Student: The site on this target, an ABM domain-containing protein from Nocardia, has a tyrosine on a strand beside a helical patch. What suits such a surface?

The target: MIAVIAELIVQDGKGAELEAVVADLVGQIERNEPGNRAYRLVRSQSDPNSYRIFELYDDQSALEAHGKSEHFRAAGQRLAPLLAGAPKIEYFDAV

The starting nanobody: EVQLVESGGGVVQPGGSLRLSCVASRIKLSGFQMAWYRQTPGNQRDWLATIIFFFLQFYADSVKGRFTVSRDNAKNTVYLQMNSLRPEDTALYYCRDETGGYWGQGTLVTVSS

Folding the sequences together gives this model.
């Protein structure tokens, strides 16, 4: 099982738009990615522009299916202009 | 062992173009985050561009509109297309596997008349 933690820093005033894009993406993941176990957007309590996404996948193939999906590509195109910079993404083995 | 090999550097006139390549050996690049950096005299490596998966691209303001990062998973290769090159783009260029924290050895780009 593979875990992912993504750090997303949103531009000032763009948080609601980011949240809407991710909510739509979560719905599409639930419908189309049987290998995804979790996909949760969270917002920092101390910095409203700072977000994390916590993700869990069955294996490498499930993670690759997510990365290749059209719904992820479409969400990425909508997310990119909302971000203050490149996301920081870290991969973990779930223990 | 994971190894990253940059190539495509050289000497080019201002306004010219170069395409850099970064080939990964023994590394799975699908789903990975890859980036390009450059280092000028003064010992600071500056971030230029990041590509996540096959399509999600981010750029530093200094290169936005002139540089394009892309990848070809079949070839385990990440590219940096550099257009409208300027003398200040002269640097040692590195690719980095941000997932594993690995650096390449660098490829030199010189922009001069």
């Amino acid at each position: 099982m593979i875990a992912v933690i993504a750090e997303l820093i949103v531009q000032d005033g763009k948080g609601a738009e980011l949240e809407a894009v991710v909510a739509d993406l979560v719905g599409q993941i639930e419908r189309n990615e049987p290998g995804n176990r979790a996909y949760r957007l969270v917002r920092s309590q101390s910095d409203p522009n700072s977000y994390r996404i916590f993700e869990l996948y069955d294996d490498q193939s499930a993670l690759e299916a997510h990365g290749k999906s059209e719904h992820f590509r479409a969400a990425g195109q909508r997310l990119a202009p909302l971000l203050a910079g490149a996301p920081k993404i870290e991969y973990f083995d779930a223990v | 062992e994971v190894q990253l090999v940059e190539s495509g550097g050289g000497v080019v006139q201002p306004g010219g173009s170069l395409r850099l390549s970064c080939v990964a050996s023994r590394i799975k690049l699908s789903g990975f985050q890859m980036a390009w950096y450059r280092q000028t005299p003064g010992n600071q490596r500056d971030w230029l561009a990041t590509i996540i998966f096959f399509f999600l691209q981010f750029y530093a303001d200094s290169v936005k509109g002139r540089f394009t990062v892309s990848r070809d998973n079949a070839k385990n290769t990440v590219y940096l297309q550099m257009n409208s090159l300027r003398p200040e783009d002269t640097a040692l260029y590195y690719c980095r596997d941000e997932t594993g924290g690995y650096w390449g050895q660098g490829t030199l780009v010189t922009v001069s008349s």

Tutor: Rings and aliphatic chains can lie against that tyrosine, Tyr91. Every structure and binding effect here is computed, not measured. Numbering is sequential along each chain, not an antibody scheme. Edited positions are always the binder's, and the residues they contact are the target's.

Student: What about methionine in place of Gly31, tyrosine in place of Phe55 and glutamine in place of Phe58?

Tutor: That comes out behind in the prediction, with no reliable pose. In CDR2, Phe55 lies against the target's Phe72 and Arg73, and Phe58 covers Ala80, Leu83, Ala86 and Pro87. Glutamine may suit that nonpolar patch poorly.

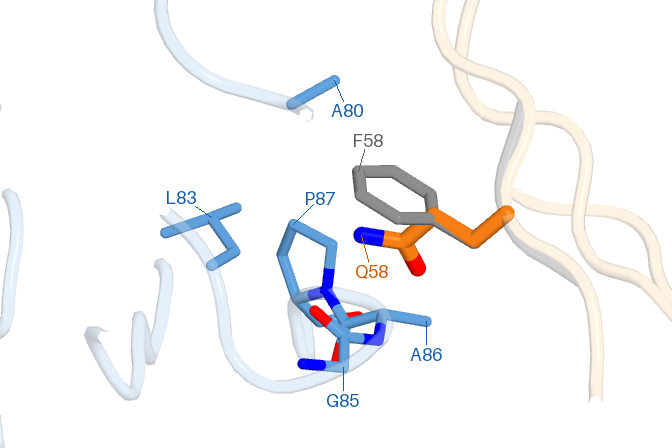
Glutamine (orange) in place of Phe58 (gray), overlaid on the earlier pose, near the target's Leu83 and Pro87 (blue). In every panel, a dashed line is a polar contact in that particular model; only those that persist from model to model count as bonds in the text.

Student: Tyrosine in place of Phe54, alanine in place of Phe55 and phenylalanine in place of Thr99?

Tutor: The prediction is about level, so the starting design stays. Tyr54 keeps the contact with Lys68, and Phe99 adds Glu90 to Tyr91. Ala55 loses Phe72, but the binder's Leu56 picks it up, perhaps compensating.

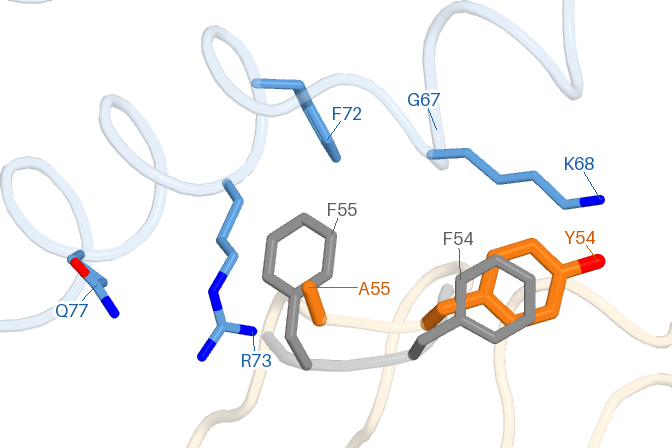
Tyrosine in place of Phe54 and alanine in place of Phe55, near the target's Lys68, Phe72 and Arg73.

Student: Alanine in place of Gly31, leucine in place of Phe32 and proline in place of Phe54?

Tutor: This trial comes out behind, and its placement is uncertain. In CDR1, Gly31 has no steady partner and Phe32 only grazes Tyr91, while Phe54 meets Lys68. Proline might distort CDR2.

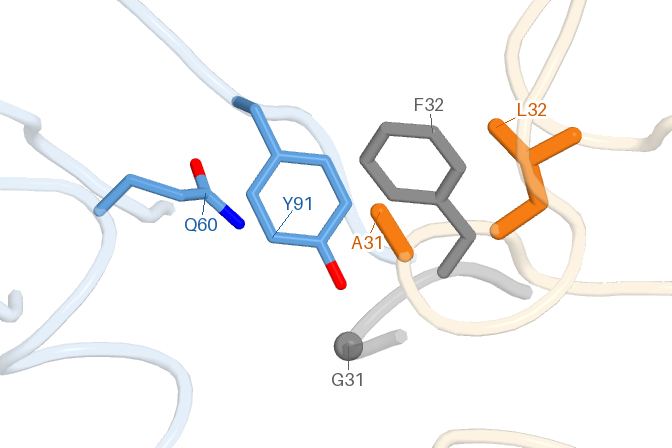
Alanine in place of Gly31 and leucine in place of Phe32, near the target's Gln60 and Tyr91.

Student: Phenylalanine in place of Leu56 and serine in place of Thr99?

Tutor: The pair falls behind in the prediction, without a dependable pose. Leu56 rests on the target's helix at Gly76, and Thr99, in CDR3, on Tyr91. These contacts don't reveal which edit costs more.

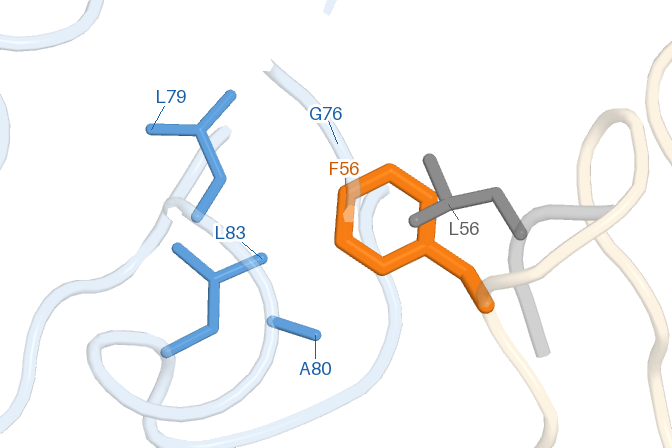
Phenylalanine in place of Leu56, near the target's Gly76 and Leu79.

Student: Serine in place of Phe32, glutamine in place of Phe58 and asparagine in place of Thr99?

Tutor: The prediction puts it behind and cannot place it confidently. Polar groups replace the ring covering Leu83 and Pro87 and both residues touching Tyr91, plausibly leaving too little nonpolar surface.

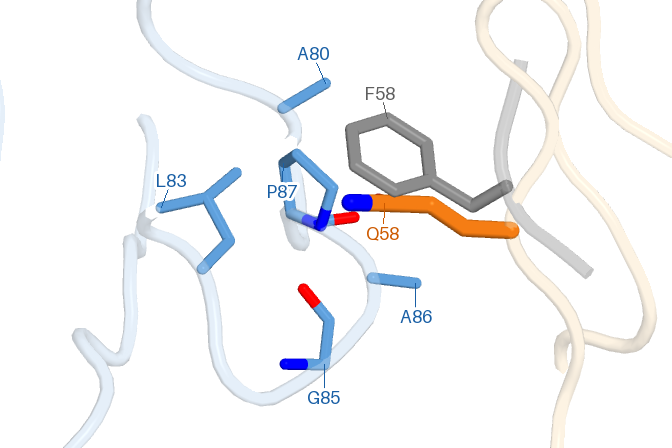
Glutamine in place of Phe58, near the target's Ala80, Leu83 and Pro87.

Student: Tryptophan in place of Phe53, aspartate in place of Phe54 and tryptophan in place of Phe55?

Tutor: Together they come out ahead, giving the best design so far. Trp53 keeps Gly67 and trades Phe72 for Leu63 and Glu64. Asp54 leaves Lys68 for a salt bridge with Arg73. Trp55 keeps Phe72 and Arg73, adds Gly76 and hydrogen-bonds to Gly67's backbone. Glycines leave helical backbone exposed, which probably suits broad rings, though no edit is tested alone.

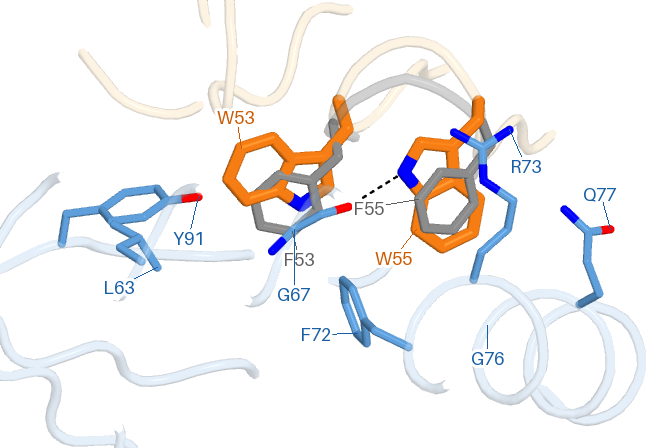
Tryptophan in place of Phe53 and Phe55, near the target's Leu63, Gly67, Phe72 and Arg73.

Student: Building on that, tyrosine in place of Thr50, valine in place of Ile52 and isoleucine in place of Thr99?

Tutor: This comes out behind. Tyr50 keeps Ala86 and gains a hydrogen bond to Pro87's backbone, but the binder's Gln33 loses its own. Ile99 still meets Tyr91. Where Ile52 contacts Pro87 and Ile89, the shorter valine just brushes Ile89, and Phe58 loses Ala80. Looser packing may outweigh the new bond.

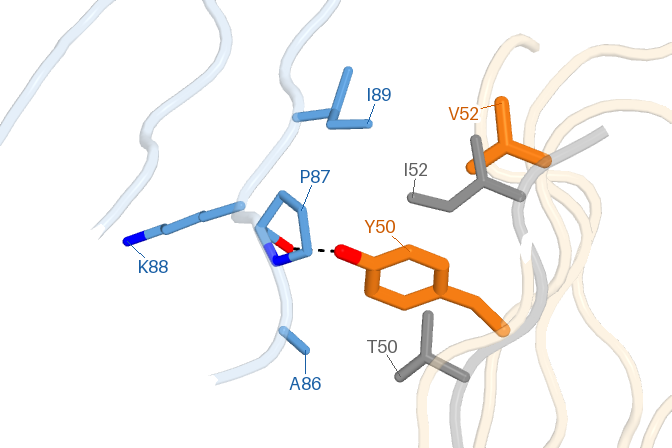
Tyrosine in place of Thr50 and valine in place of Ile52, near the target's Ala86, Pro87 and Ile89.

Student: Asparagine in place of Thr50, valine in place of Phe58 and serine in place of Thr99?

Tutor: It lands far behind in the prediction, with no trustworthy pose. Thr50 and Phe58 share Ala86, and Thr99 touches Tyr91. Each replacement offers less nonpolar surface, a likely handicap there.

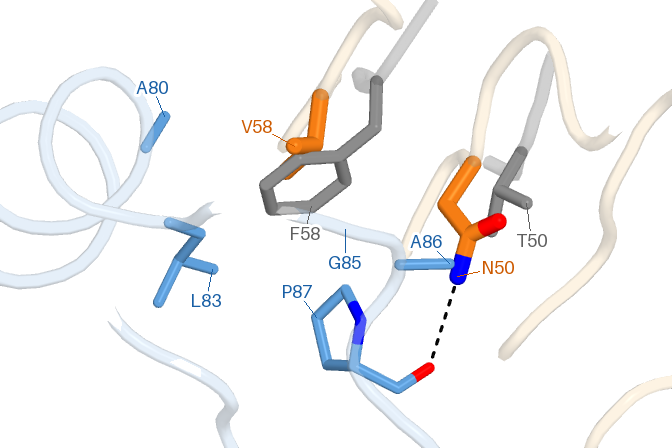
Asparagine in place of Thr50 and valine in place of Phe58, near the target's Leu83, Ala86 and Pro87.

Student: Tyrosine in place of Phe32 and phenylalanine in place of Thr99?

Tutor: The prediction hardly moves, so neither is kept. Both positions still contact Tyr91, and Tyr32 also reaches Leu63 and hydrogen-bonds to Gln60 and Glu64. The contacts don't explain why that brings no gain.

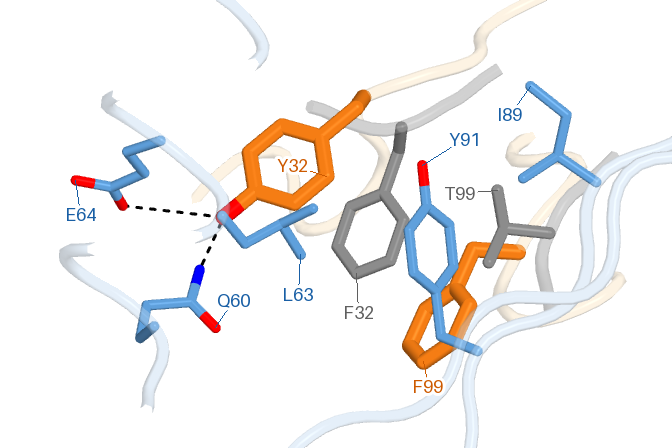
Tyrosine in place of Phe32 and phenylalanine in place of Thr99, near the target's Gln60, Glu64 and Tyr91.

Student: Arginine in place of Gly31, proline in place of Gln33 and isoleucine in place of Thr99?

Tutor: These come out ahead, and all are carried forward. Unlike glycine, Arg31 engages the target: it lies against Gln60 and Tyr91, hydrogen-bonds to Gln60, and bonds to Tyr91 through its backbone. Pro33 gives up glutamine's backbone hydrogen bonding but rests on Ile89, which Ile99 also reaches alongside Tyr91. The new CDR1 contacts and coverage of Ile89 may both help.

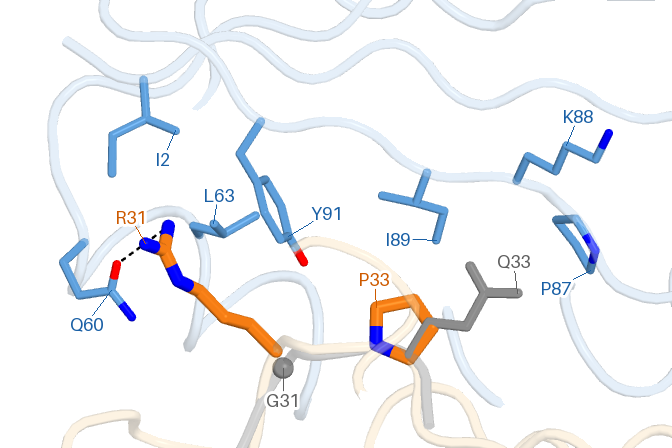
Arginine in place of Gly31 and proline in place of Gln33, near the target's Gln60, Ile89 and Tyr91.

Student: Histidine in place of Trp55 and valine in place of Leu56?

Tutor: They come out far behind, and the pose becomes unreliable. Trp55 spans Gly67, Phe72, Arg73 and Gly76, with Leu56 also on Gly76. Shrinking both may leave neither able to cover for the other.

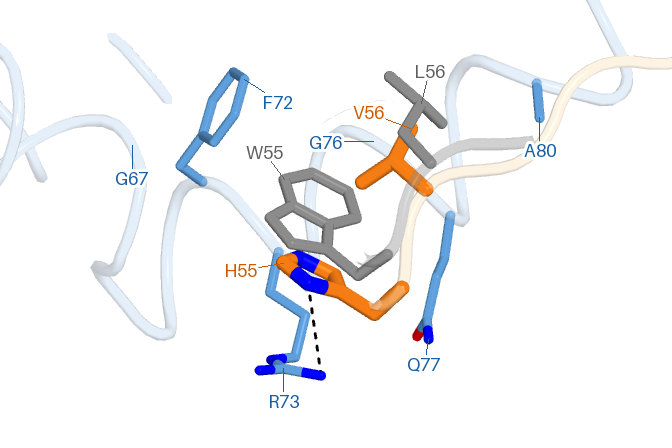
Histidine in place of Trp55 and valine in place of Leu56, near the target's Gly67, Phe72 and Gly76.

Student: Tyrosine in place of Phe32 and alanine in place of Ile52?

Tutor: The prediction leaves this far behind, with no credible placement. Phe32 only skims Tyr91, and tyrosine was tolerated there earlier, in a different CDR1. Suspicion therefore falls on alanine, probably too short for Ile52's contacts with Pro87 and Ile89.

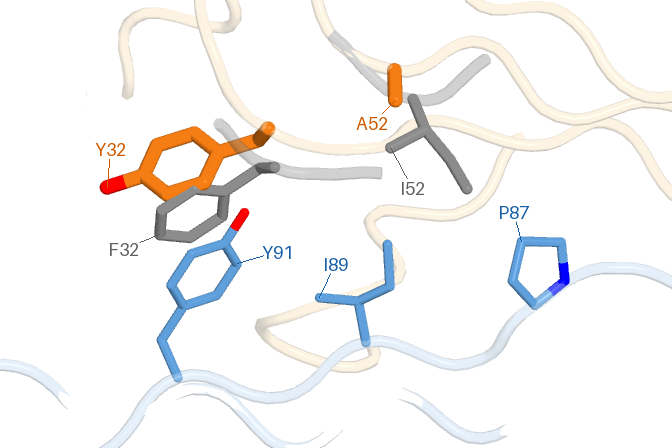
Tyrosine in place of Phe32 and alanine in place of Ile52, near the target's Pro87, Ile89 and Tyr91.

Student: Tyrosine in place of Leu29 and threonine in place of Ile99?

Tutor: This pair comes out ahead and becomes the best design so far. Tyr29 settles against Gln60, where leucine had no steady contact, and Arg31 shifts its packing from Gln60 to Leu63. Thr99 loses Tyr91 and only grazes Ile89, while Asp54's salt bridge disappears. A better-seated CDR1 may outweigh those losses.

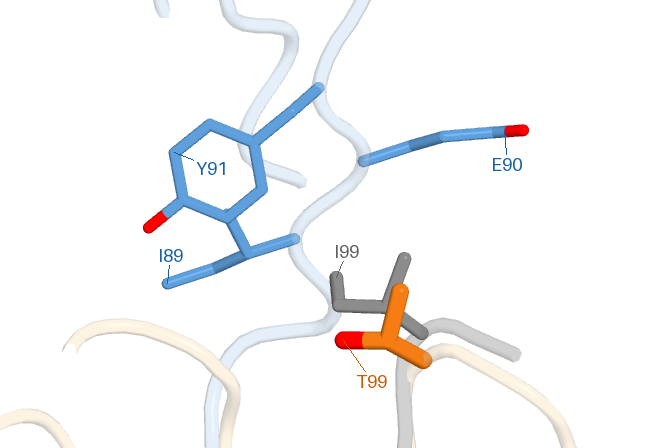
Threonine in place of Ile99, near the target's Ile89 and Tyr91.

Student: Serine in place of Arg31, phenylalanine in place of Ile52 and tryptophan in place of Leu56?

Tutor: It finishes about even in the prediction and isn't kept. Ser31 hydrogen-bonds to Tyr91 but lacks arginine's contacts with Gln60 and Leu63 and its salt bridge to Glu64. Phe52 adds Ala86, while Trp56 adds Phe72, Leu79, Pro87 and a bond to Gly76's backbone. The binder's Lys28 also pairs with Asp93. Gains and losses may cancel.

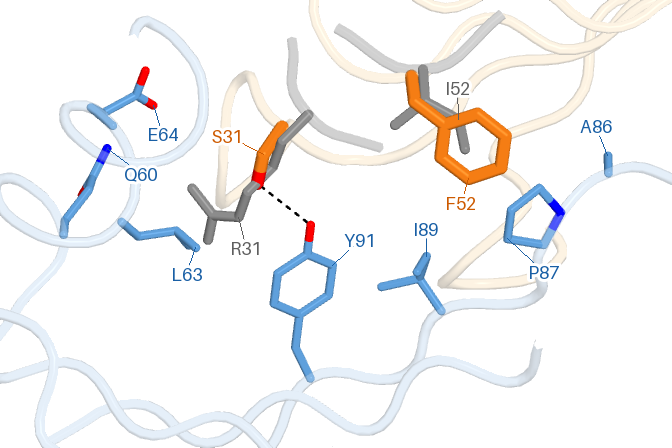
Serine in place of Arg31 and phenylalanine in place of Ile52, near the target's Glu64, Ile89 and Tyr91.

Student: Tyrosine in place of Arg31, phenylalanine in place of Trp53 and leucine in place of Phe58?

Tutor: That comes out far behind, without a convincing pose. It removes the charge facing Glu64, shrinks the ring over Leu63 and Gly67, and takes the ring off Leu83 and Pro87. Any of these could contribute.

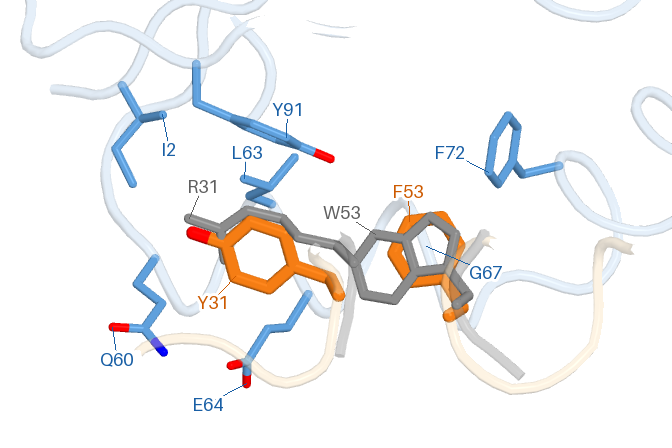
Tyrosine in place of Arg31 and phenylalanine in place of Trp53, near the target's Leu63, Glu64 and Gly67.

Student: Leucine in place of Tyr29, asparagine in place of Arg31 and valine in place of Pro33?

Tutor: In the prediction it comes out behind. Val33 preserves the Ile89 contact and Thr99 regains Tyr91, but neither Leu29 nor Asn31 holds the target steadily. Letting go of Gln60, Leu63 and Glu64 is the likely cost.

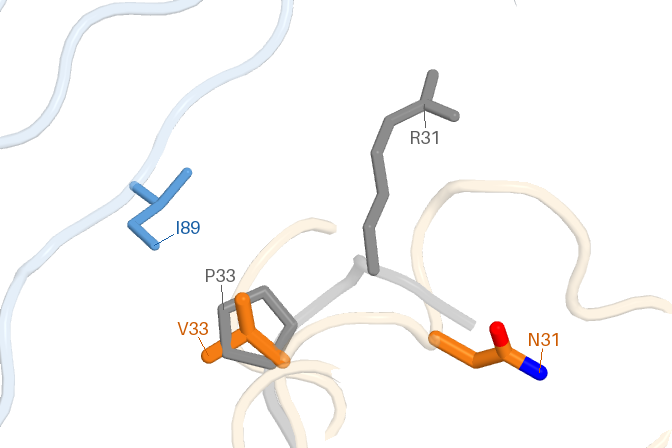
Asparagine in place of Arg31 and valine in place of Pro33, with the earlier binder overlaid on the new pose and the target's Ile89 shown.

Student: Which design is best overall?

Tutor: The one carrying Tyr29, Arg31, Pro33, Trp53, Asp54 and Trp55. It comes out far ahead of the start in the prediction, with moderate confidence in its interface.

Its sequence: EVQLVESGGGVVQPGGSLRLSCVASRIKYSRFPMAWYRQTPGNQRDWLATIIWDWLQFYADSVKGRFTVSRDNAKNTVYLQMNSLRPEDTALYYCRDETGGYWGQGTLVTVSS

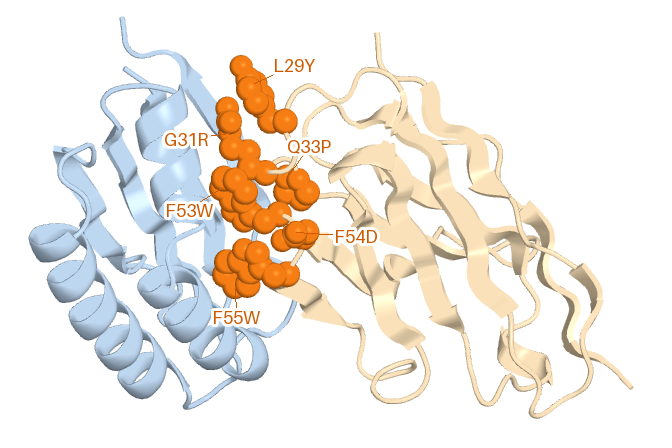
The final complex, target pale blue and binder pale orange, with side chains that differ from the start as orange spheres.

Student: So what does this target want?

Tutor: The predictions favor broad rings against its helices: tryptophans at binder positions 53 and 55, around Gly67 and Phe72, with leucine or possibly tryptophan at 56. They favor phenylalanine at 58 over the Ala80 to Pro87 patch, and a substantial hydrophobic residue at 52 against Pro87 and Ile89. In CDR1 they favor tyrosine at 29 beside Gln60, arginine at 31 reaching Gln60, Glu64 and Tyr91, and a compact nonpolar residue at 33. Position 99 seems more forgiving. Since edits always come in groups, each preference is an inference, but the predictions argue against shortening 52, replacing the ring at 58, shrinking 55 and 56 together, or stripping CDR1's contacts without compensation.